The target was an Hpt domain-containing protein from Arthrobacter, possibly a single domain of it: MQQPILDRAAFSRLVTNLGSFERAASAVSDFTFRLDERILLIEHTVDGSDDHAWRSAVQGLRTAAATAGAGRIAATAAMLLEPGARDAHTARGLIDQLRSDGRVFTLAHSALREELAFASELTSRRRP

The starting design was a 79-residue minibinder: MDEDLELLIEDPDSDEDLEEAFRAIVRFVIRYTFYGESFSENEKKNIEKIFKKLLSGDVSPELKDRAKRFQKLVLDVLA

Here is the predicted structure of the unmutated complex.
């Protein structure tokens, strides 16, 4: 079965590690805020001559995604680190997948933030 | 969290109904992204109808702005 865009078990671990749902949602927000920049860095370095810069950019995304519970994105980044993945055709396909998965993950983050906003708003309304 | 909000309000007719309809969409998206559930064609249609009412309705500017942003993200994924 394909990994979900936001791994439920990984998100639960993030809540436990950070001590609250709000802190976990904030960590996902930080990841989402930086996601486009990370993908652009990977794109910028893939055609360059500096293999270390490219691998560092991909590993940075993989680590950040794993921490945020973005298991599908982390798995795609891991594939970019495999031998031969830097091939222009192969890398382009995986980067396109990162962009597509980035849109889904951004939706997931927005949904978490909206649910938090609604929870706060409904609590205010239920008070006198 | 209330996981039983998968049924969408099909014909919201007040500002409070529109707010609850938007929250239902948000929770439905959470089920999609966290649990891997797929959207049915009926669910996609209802989501579109609710957004049309939200953006044309007499709801607060803040809710309308949030709905507009969220709609864009939903359409980028579900289109």
């Amino acid at each position: 079965m394909q990994q979900p865009i936001l791994d439920r078990a990984a998100f639960s671990r993030l809540v436990t590690n950070l001590g609250s749902f709000e802190r976990a949602a904030s960590a996902v927000s930080d990841f989402t805020f930086r996601l486009d920049e990370r993908i652009l860095l990977i794109e910028h370095t893939v055609d360059g001559s500096d293999d270390h810069a490219w691998r560092s950019a991909v590993q940075g995304l993989r680590t950040a995604a794993a921490t945020a519970g973005a298991g599908r994105i982390a798995a795609t980044a891991a594939m970019l680190l495999e031998p031969g993945a830097r091939d222009a055709h192969t890398a382009r396909g995986l980067i396109d997948q990162l962009r597509s998965d980035g849109r889904v993950f951004t939706l997931a983050h927005s949904a978490l933030r909206e649910e938090l906003a609604f929870a706060s708003e409904l609590t205010s309304r239920r008070r006198p | 969290m209330d996981e039983d909000l998968e049924l969408l309000i099909e014909d919201p007719d007040s500002d409070e109904d529109l707010e609850e309809a938007f929250r239902a969409i948000v929770r439905f998206v959470i089920r999609y992204t966290f649990y891997g559930e797929s959207f049915s064609e009926n669910e996609k249609k209802n989501i579109e109808k609710i957004f049309k009412k939200l953006l044309s309705g007499d709801v607060s500017p803040e809710l309308k702005d949030r709905a507009k942003r969220f709609q864009k993200l939903v359409l980028d994924v579900l289109a």

The site comprised a helical stretch of the target from R103 to R125, together with residues near its N terminus. Target V104, L107, A108 and A111 formed a nonpolar surface, beyond which E114, E115 and E121 surrounded F118. The binder faced this site with helices 1 and 3. All structures and effects described here were computed, and none was measured in the laboratory. Each step made substitutions in the parent, the best design up to that point, and was compared with it.

In the first step, M1F/L73Y left predicted binding essentially unchanged, and the parent was retained. Binder position 1 had no consistent target contact with either side chain. In helix 3, Y73 preserved the leucine's contacts with target T106 and L107 and also reached S110, without evident benefit.

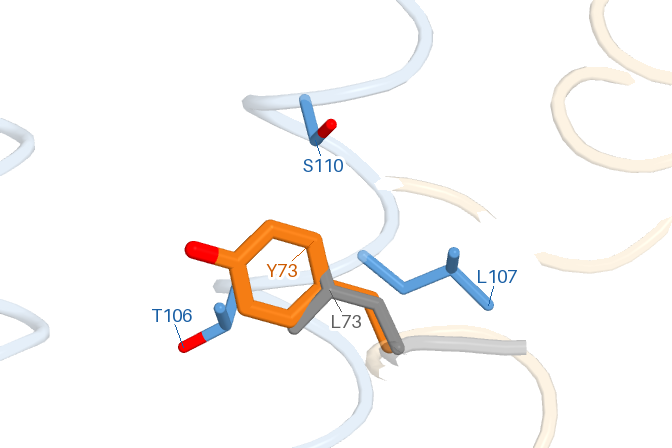
L73Y beside target T106, L107 and S110, with the old side chain in gray, the new one in orange and target residues in blue, as in all close-ups. Only one of the repeated predictions is pictured each time, with dashes for its possible hydrogen bonds; the text follows the consensus of the predictions, so the two can differ.

F22M/L63V was predicted to weaken binding greatly. In helix 1, F22 had rested against target E114 and F118, whereas M22 met only F118, and binder R23 lost its salt bridge to target E115. Position 63 stayed away from the target. Flexible methionine may have been a poor replacement for a flat ring, although L63V could also have disturbed the binder's fold.

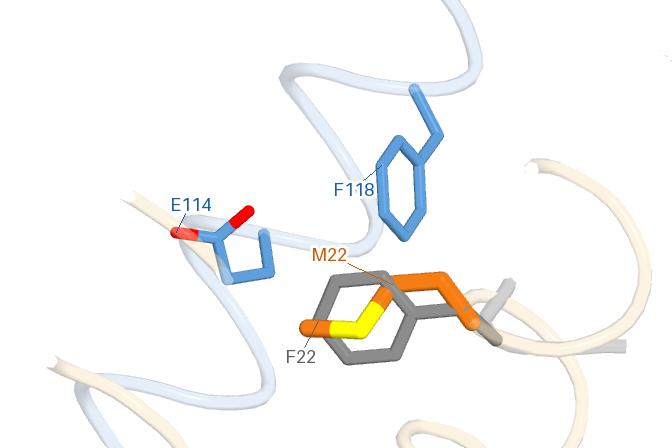
F22M with target E114 and F118.

With F34Y/V77A, predicted binding stayed about the same. F34, in helix 1, had contacted target L6 and L112, but the more polar tyrosine only grazed P4 and I5. In helix 3, the smaller A77 kept target V104 and L107 and lost R103, which formed a backbone hydrogen bond with binder D76. The lost packing seemed dispensable, unless these changes offset one another.

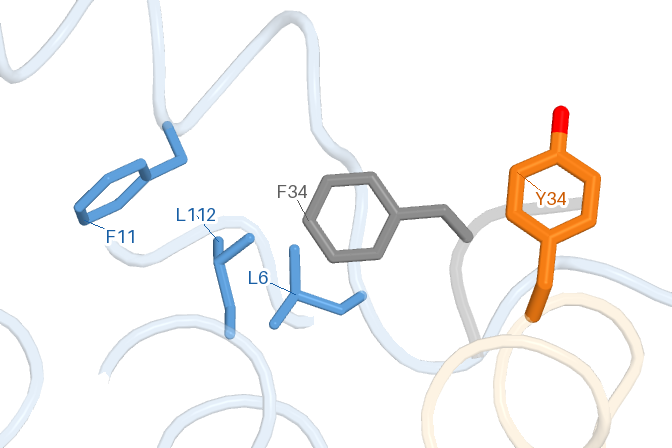
F34Y with target L6, F11 and L112.

Predicted binding was weaker with F22L/L73K. Like methionine, L22 retained target F118 and lost E114. K73 lay along target T106, L107 and S110, as tyrosine had, but brought a charge next to the leucine. Either the missing ring or the added charge could have been responsible.

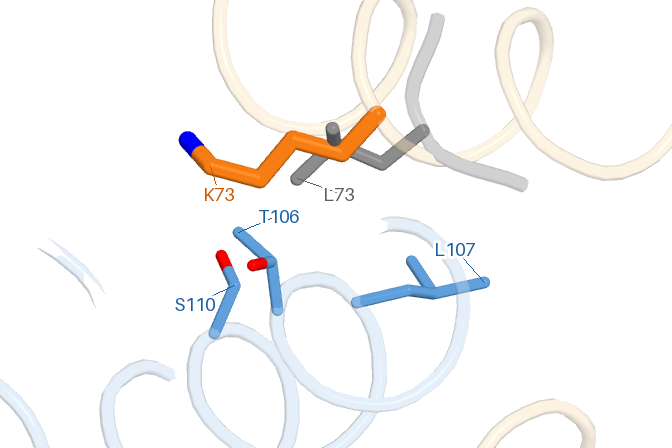
L73K with target T106, L107 and S110.

E19D was predicted to weaken binding. In helix 1, E19 had formed a salt bridge with target R125 while lying near the like-charged E121. Aspartate, one methylene shorter, made no persistent contact, and binder V26 also lost touch with target E115. Since the charge was conserved, reach appeared to matter here.

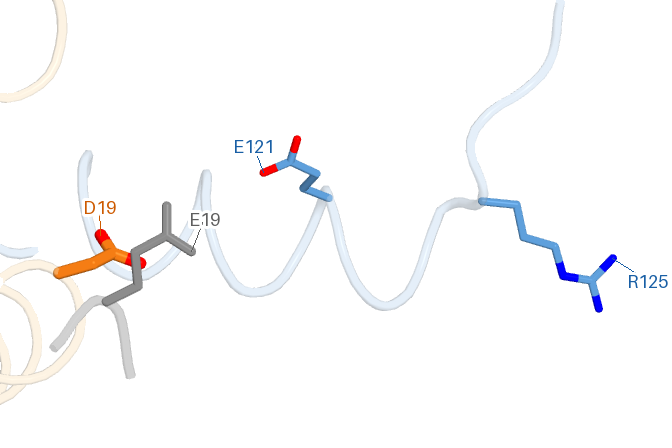
E19D with target E121 and R125.

R66L made predicted binding much weaker. From helix 3, R66 had lain against target E114 and formed salt bridges with E114 and E121. The variant could not be placed reliably on the target, so its contacts were unknown. Leucine cannot pair with carboxylates, which suggested that the arginine anchored the binder to this acidic patch.

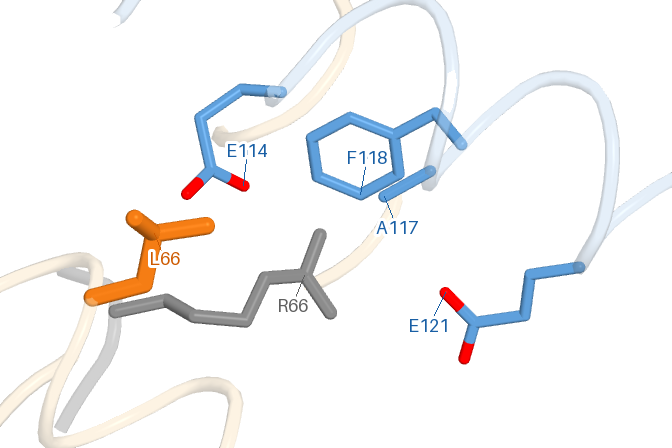
R66L, overlaid on the parent's pose, with target E114, A117, F118 and E121.

V26W/T33I was also predicted to weaken binding sharply, and it left the binding mode uncertain. Both positions were in helix 1, where V26 had fitted against target A111, E114 and E115, and T33 against I5 and A108. Tryptophan may have been too large for the valine's space, but its effect could not be separated from that of isoleucine.

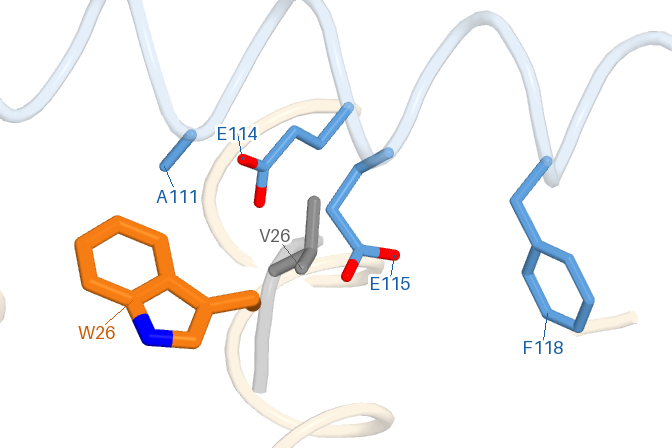
V26W with target A111, E114, E115 and F118.

R23K had little effect on predicted binding. The lysine, in helix 1, stayed against target F118 but formed its salt bridge with E121 instead of E115. Binder R27 lost its own bridge to E115, and binder V26 shifted from E115 to F118. The acidic patch apparently accepted alternative charge pairings.

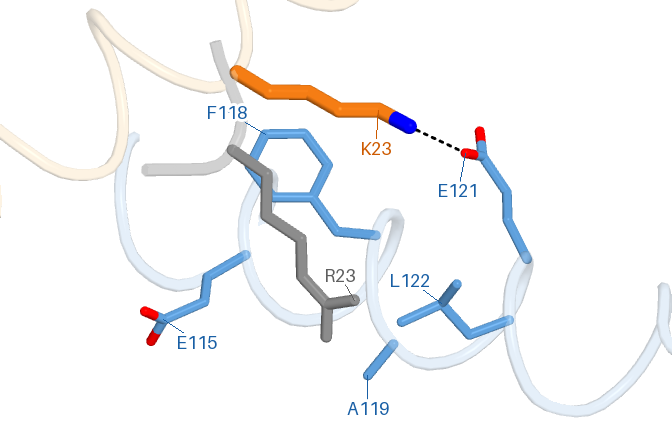
R23K with target E115, F118, A119, E121 and L122.

Predicted binding fell steeply with F70Y. In helix 3, F70 had covered target L107, S110 and A111; tyrosine kept these contacts and added E114, while binder R23 lost its bridge to E115. These changes did not readily explain so large an effect. One possibility was that the hydroxyl was costly to bury in a snug, largely nonpolar space.

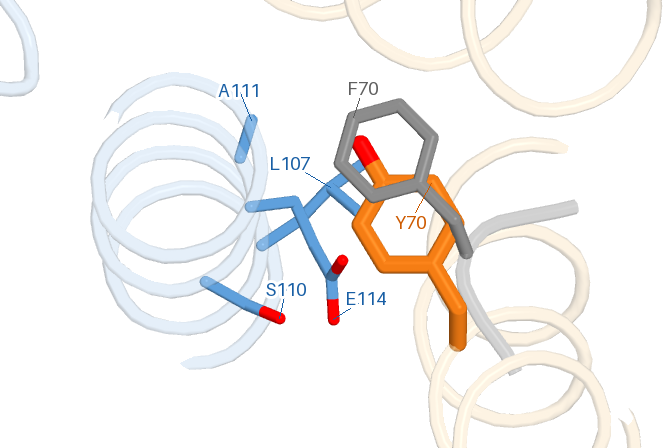
F70Y with target L107, S110, A111 and E114.

V77W weakened predicted binding. Tryptophan retained target V104 and L107 but lost R103, and binder L73 no longer reached L107. Because A77 had also lost R103 without an apparent penalty, the bulky ring more likely acted by displacing neighboring packing.

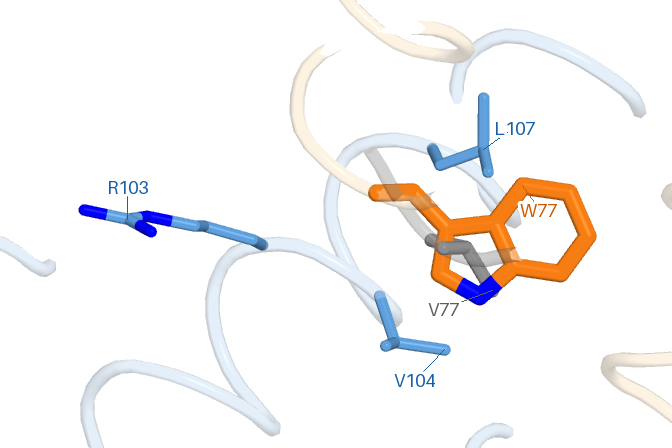
V77W with target R103, V104 and L107.

E19R/F34T was predicted to strengthen binding, and this variant became the parent. R19 formed a salt bridge with target E121, replacing the glutamate's repulsion there and its pairing with R125. T34 gave up target L6 and L112 and made no regular contact. Elsewhere, binder F70 reached target E114, and binder E62 came near the like-charged E121. The charge reversal was a plausible source of the gain, but neither substitution was tried alone.

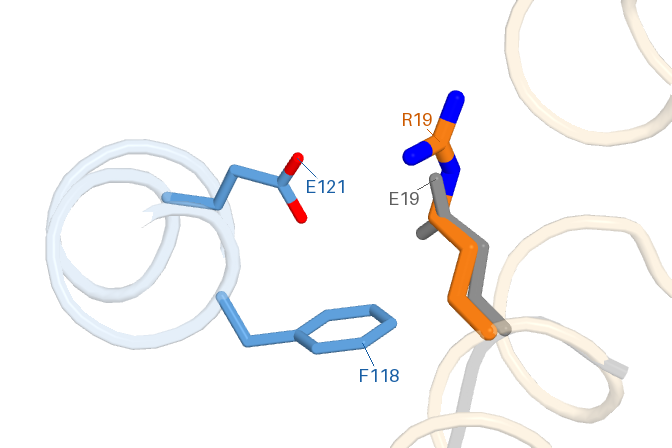
E19R with target F118 and E121, the old binder overlaid on the new pose.

T33D/F70Q led to much weaker predicted binding. D33 left target V104 and A108 for P4 and I5, hydrogen bonded to the I5 backbone and formed a salt bridge with target R72. Q70 exchanged the ring's broad packing for hydrogen bonding to target S110, and binder R23 and R27 both lost E115. The new polar contacts apparently did not repay the losses, though either substitution could have contributed.

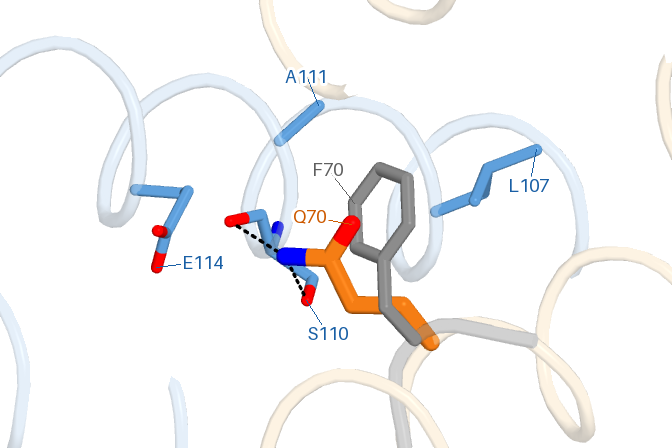
F70Q with target L107, S110, A111 and E114.

F22E was predicted to weaken binding severely, and no dependable arrangement of the complex emerged. The substitution removed the ring that had met target E114 and F118 and introduced a negative charge facing the acidic patch. Lost packing and repulsion probably both played a part.

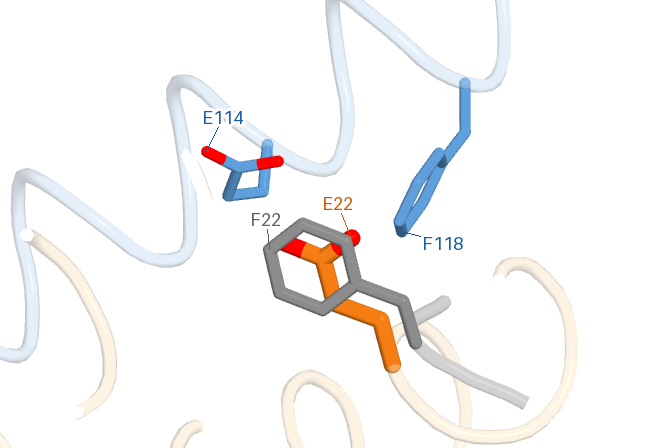
F22E with target E114 and F118.

Predicted binding with F22Y/R23H was comparable to that of the parent, which was kept. Y22 preserved the contacts with target E114 and F118 and added a hydrogen bond to E114. H23 remained against target F118, with a hydrogen bond to E115 in place of the salt bridge. Of the replacements at position 22, only the aromatic one came without a loss, consistent with a preference for a ring.

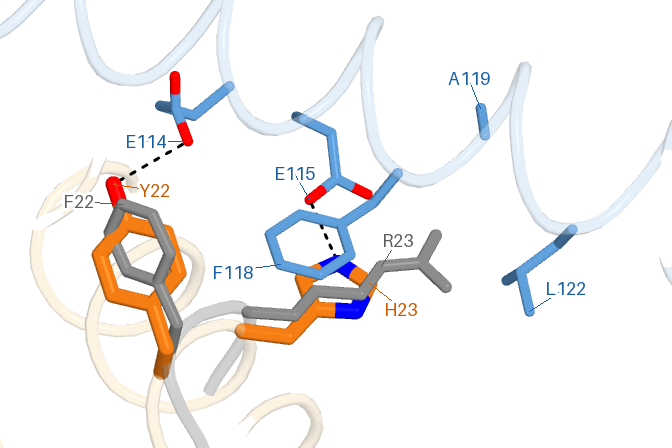
F22Y and R23H with target E114, E115, F118, A119 and L122.

V74I made no appreciable difference to predicted binding. In the parent, this helix 3 valine only brushed target L107, and isoleucine made fuller contact. The extra methylene fitted, but not well enough to displace the parent.

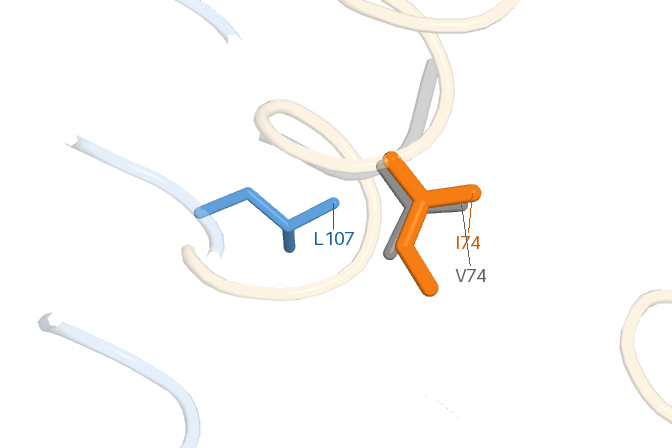
V74I with target L107.

For R27K/F70W, predicted binding was far weaker. In helix 1, K27 hardly reached target E115, the arginine's salt-bridge partner. W70 touched the same residues as phenylalanine, but binder R66 no longer lay against target E114, and binder L73 lost T106. The larger ring may have pushed helix 3 out of position, although the share due to R27K was unresolved.

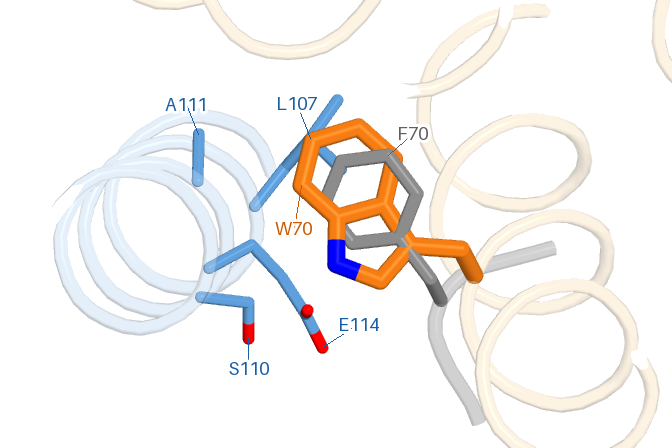
F70W with target L107, S110, A111 and E114.

T33A strengthened predicted binding and was carried forward. Threonine had contacted target V104 and A108, whereas A33 sat against I5 and formed main-chain hydrogen bonds with the backbone of target I5 and L6. Binder I30, Y32 and V74 gained contacts with target R8, V104 and L107, respectively, while binder F70 lost E114 and L73 lost T106. The smaller side chain probably let the end of helix 1 approach the target's N-terminal loop closely enough for the backbones to pair.

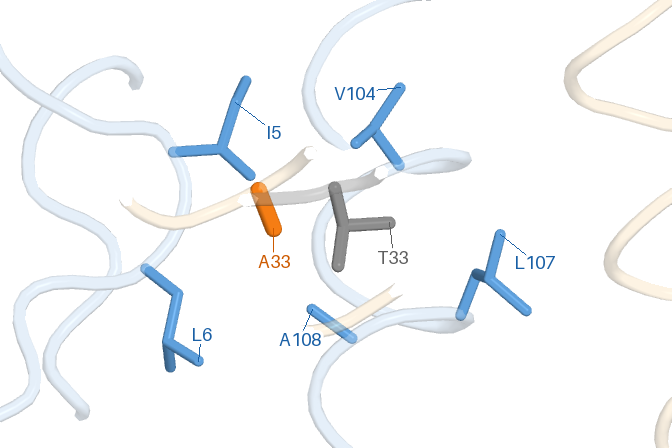
T33A with target I5, L6, V104, L107 and A108.

N46A/S56G did not noticeably alter predicted binding and was not adopted. Both positions were in helix 2 and had no lasting target contact before or after substitution.

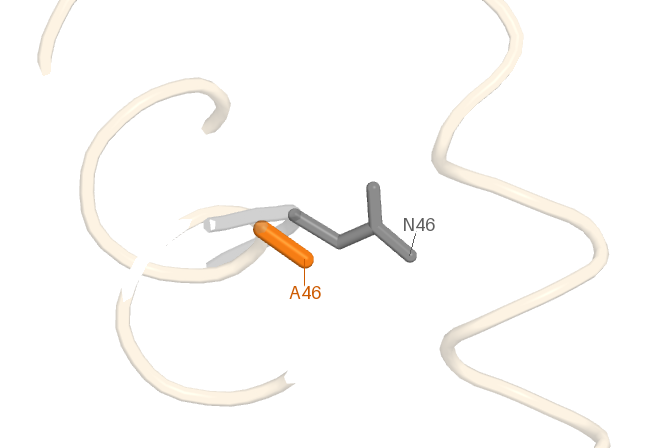
N46A, with no target residue close enough to be drawn.

The best design carried E19R/T33A/F34T. Its predicted binding was much stronger than that of the starting design, and its interface was modelled with confidence.

Its sequence was: MDEDLELLIEDPDSDEDLREAFRAIVRFVIRYATYGESFSENEKKNIEKIFKKLLSGDVSPELKDRAKRFQKLVLDVLA

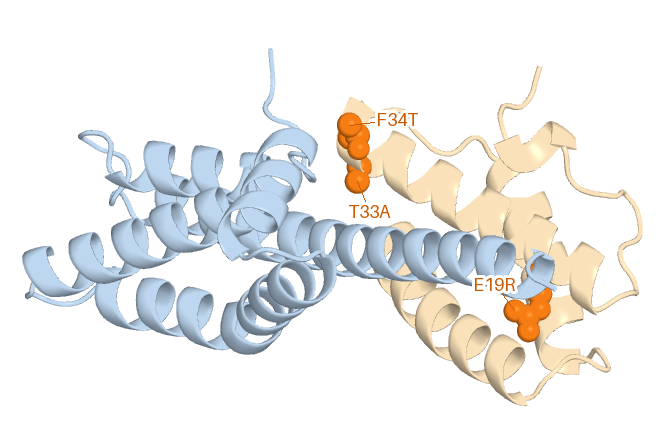
The final complex, with the target in pale blue, the binder in pale orange and the side chains that differ from the start as orange spheres.

Overall, the predictions favored a binder that matched the site's acidic and nonpolar regions separately. At the acidic end, they favored binder R66 facing target E114 and E121, an aromatic ring at position 22 against target F118 and, in combination with T34, arginine at 19 reaching target E121. Binder R23 and R27 paired with target E115, though position 23 accepted lysine, or histidine alongside Y22. Along the nonpolar surface, the preferred arrangement had phenylalanine at 70 over target L107, S110 and A111, supported by aliphatic residues at 26, 29, 30, 73, 74 and 77. Alanine at 33 suited backbone pairing with the target's N-terminal loop.

The predictions disfavored leucine at 66, glutamate at 22, aspartate at 19, tyrosine at 70 and tryptophan at 77. Paired substitutions also cautioned, less conclusively, against aliphatic residues at 22, glutamine or tryptophan at 70, tryptophan at 26 and enlarged side chains at 33.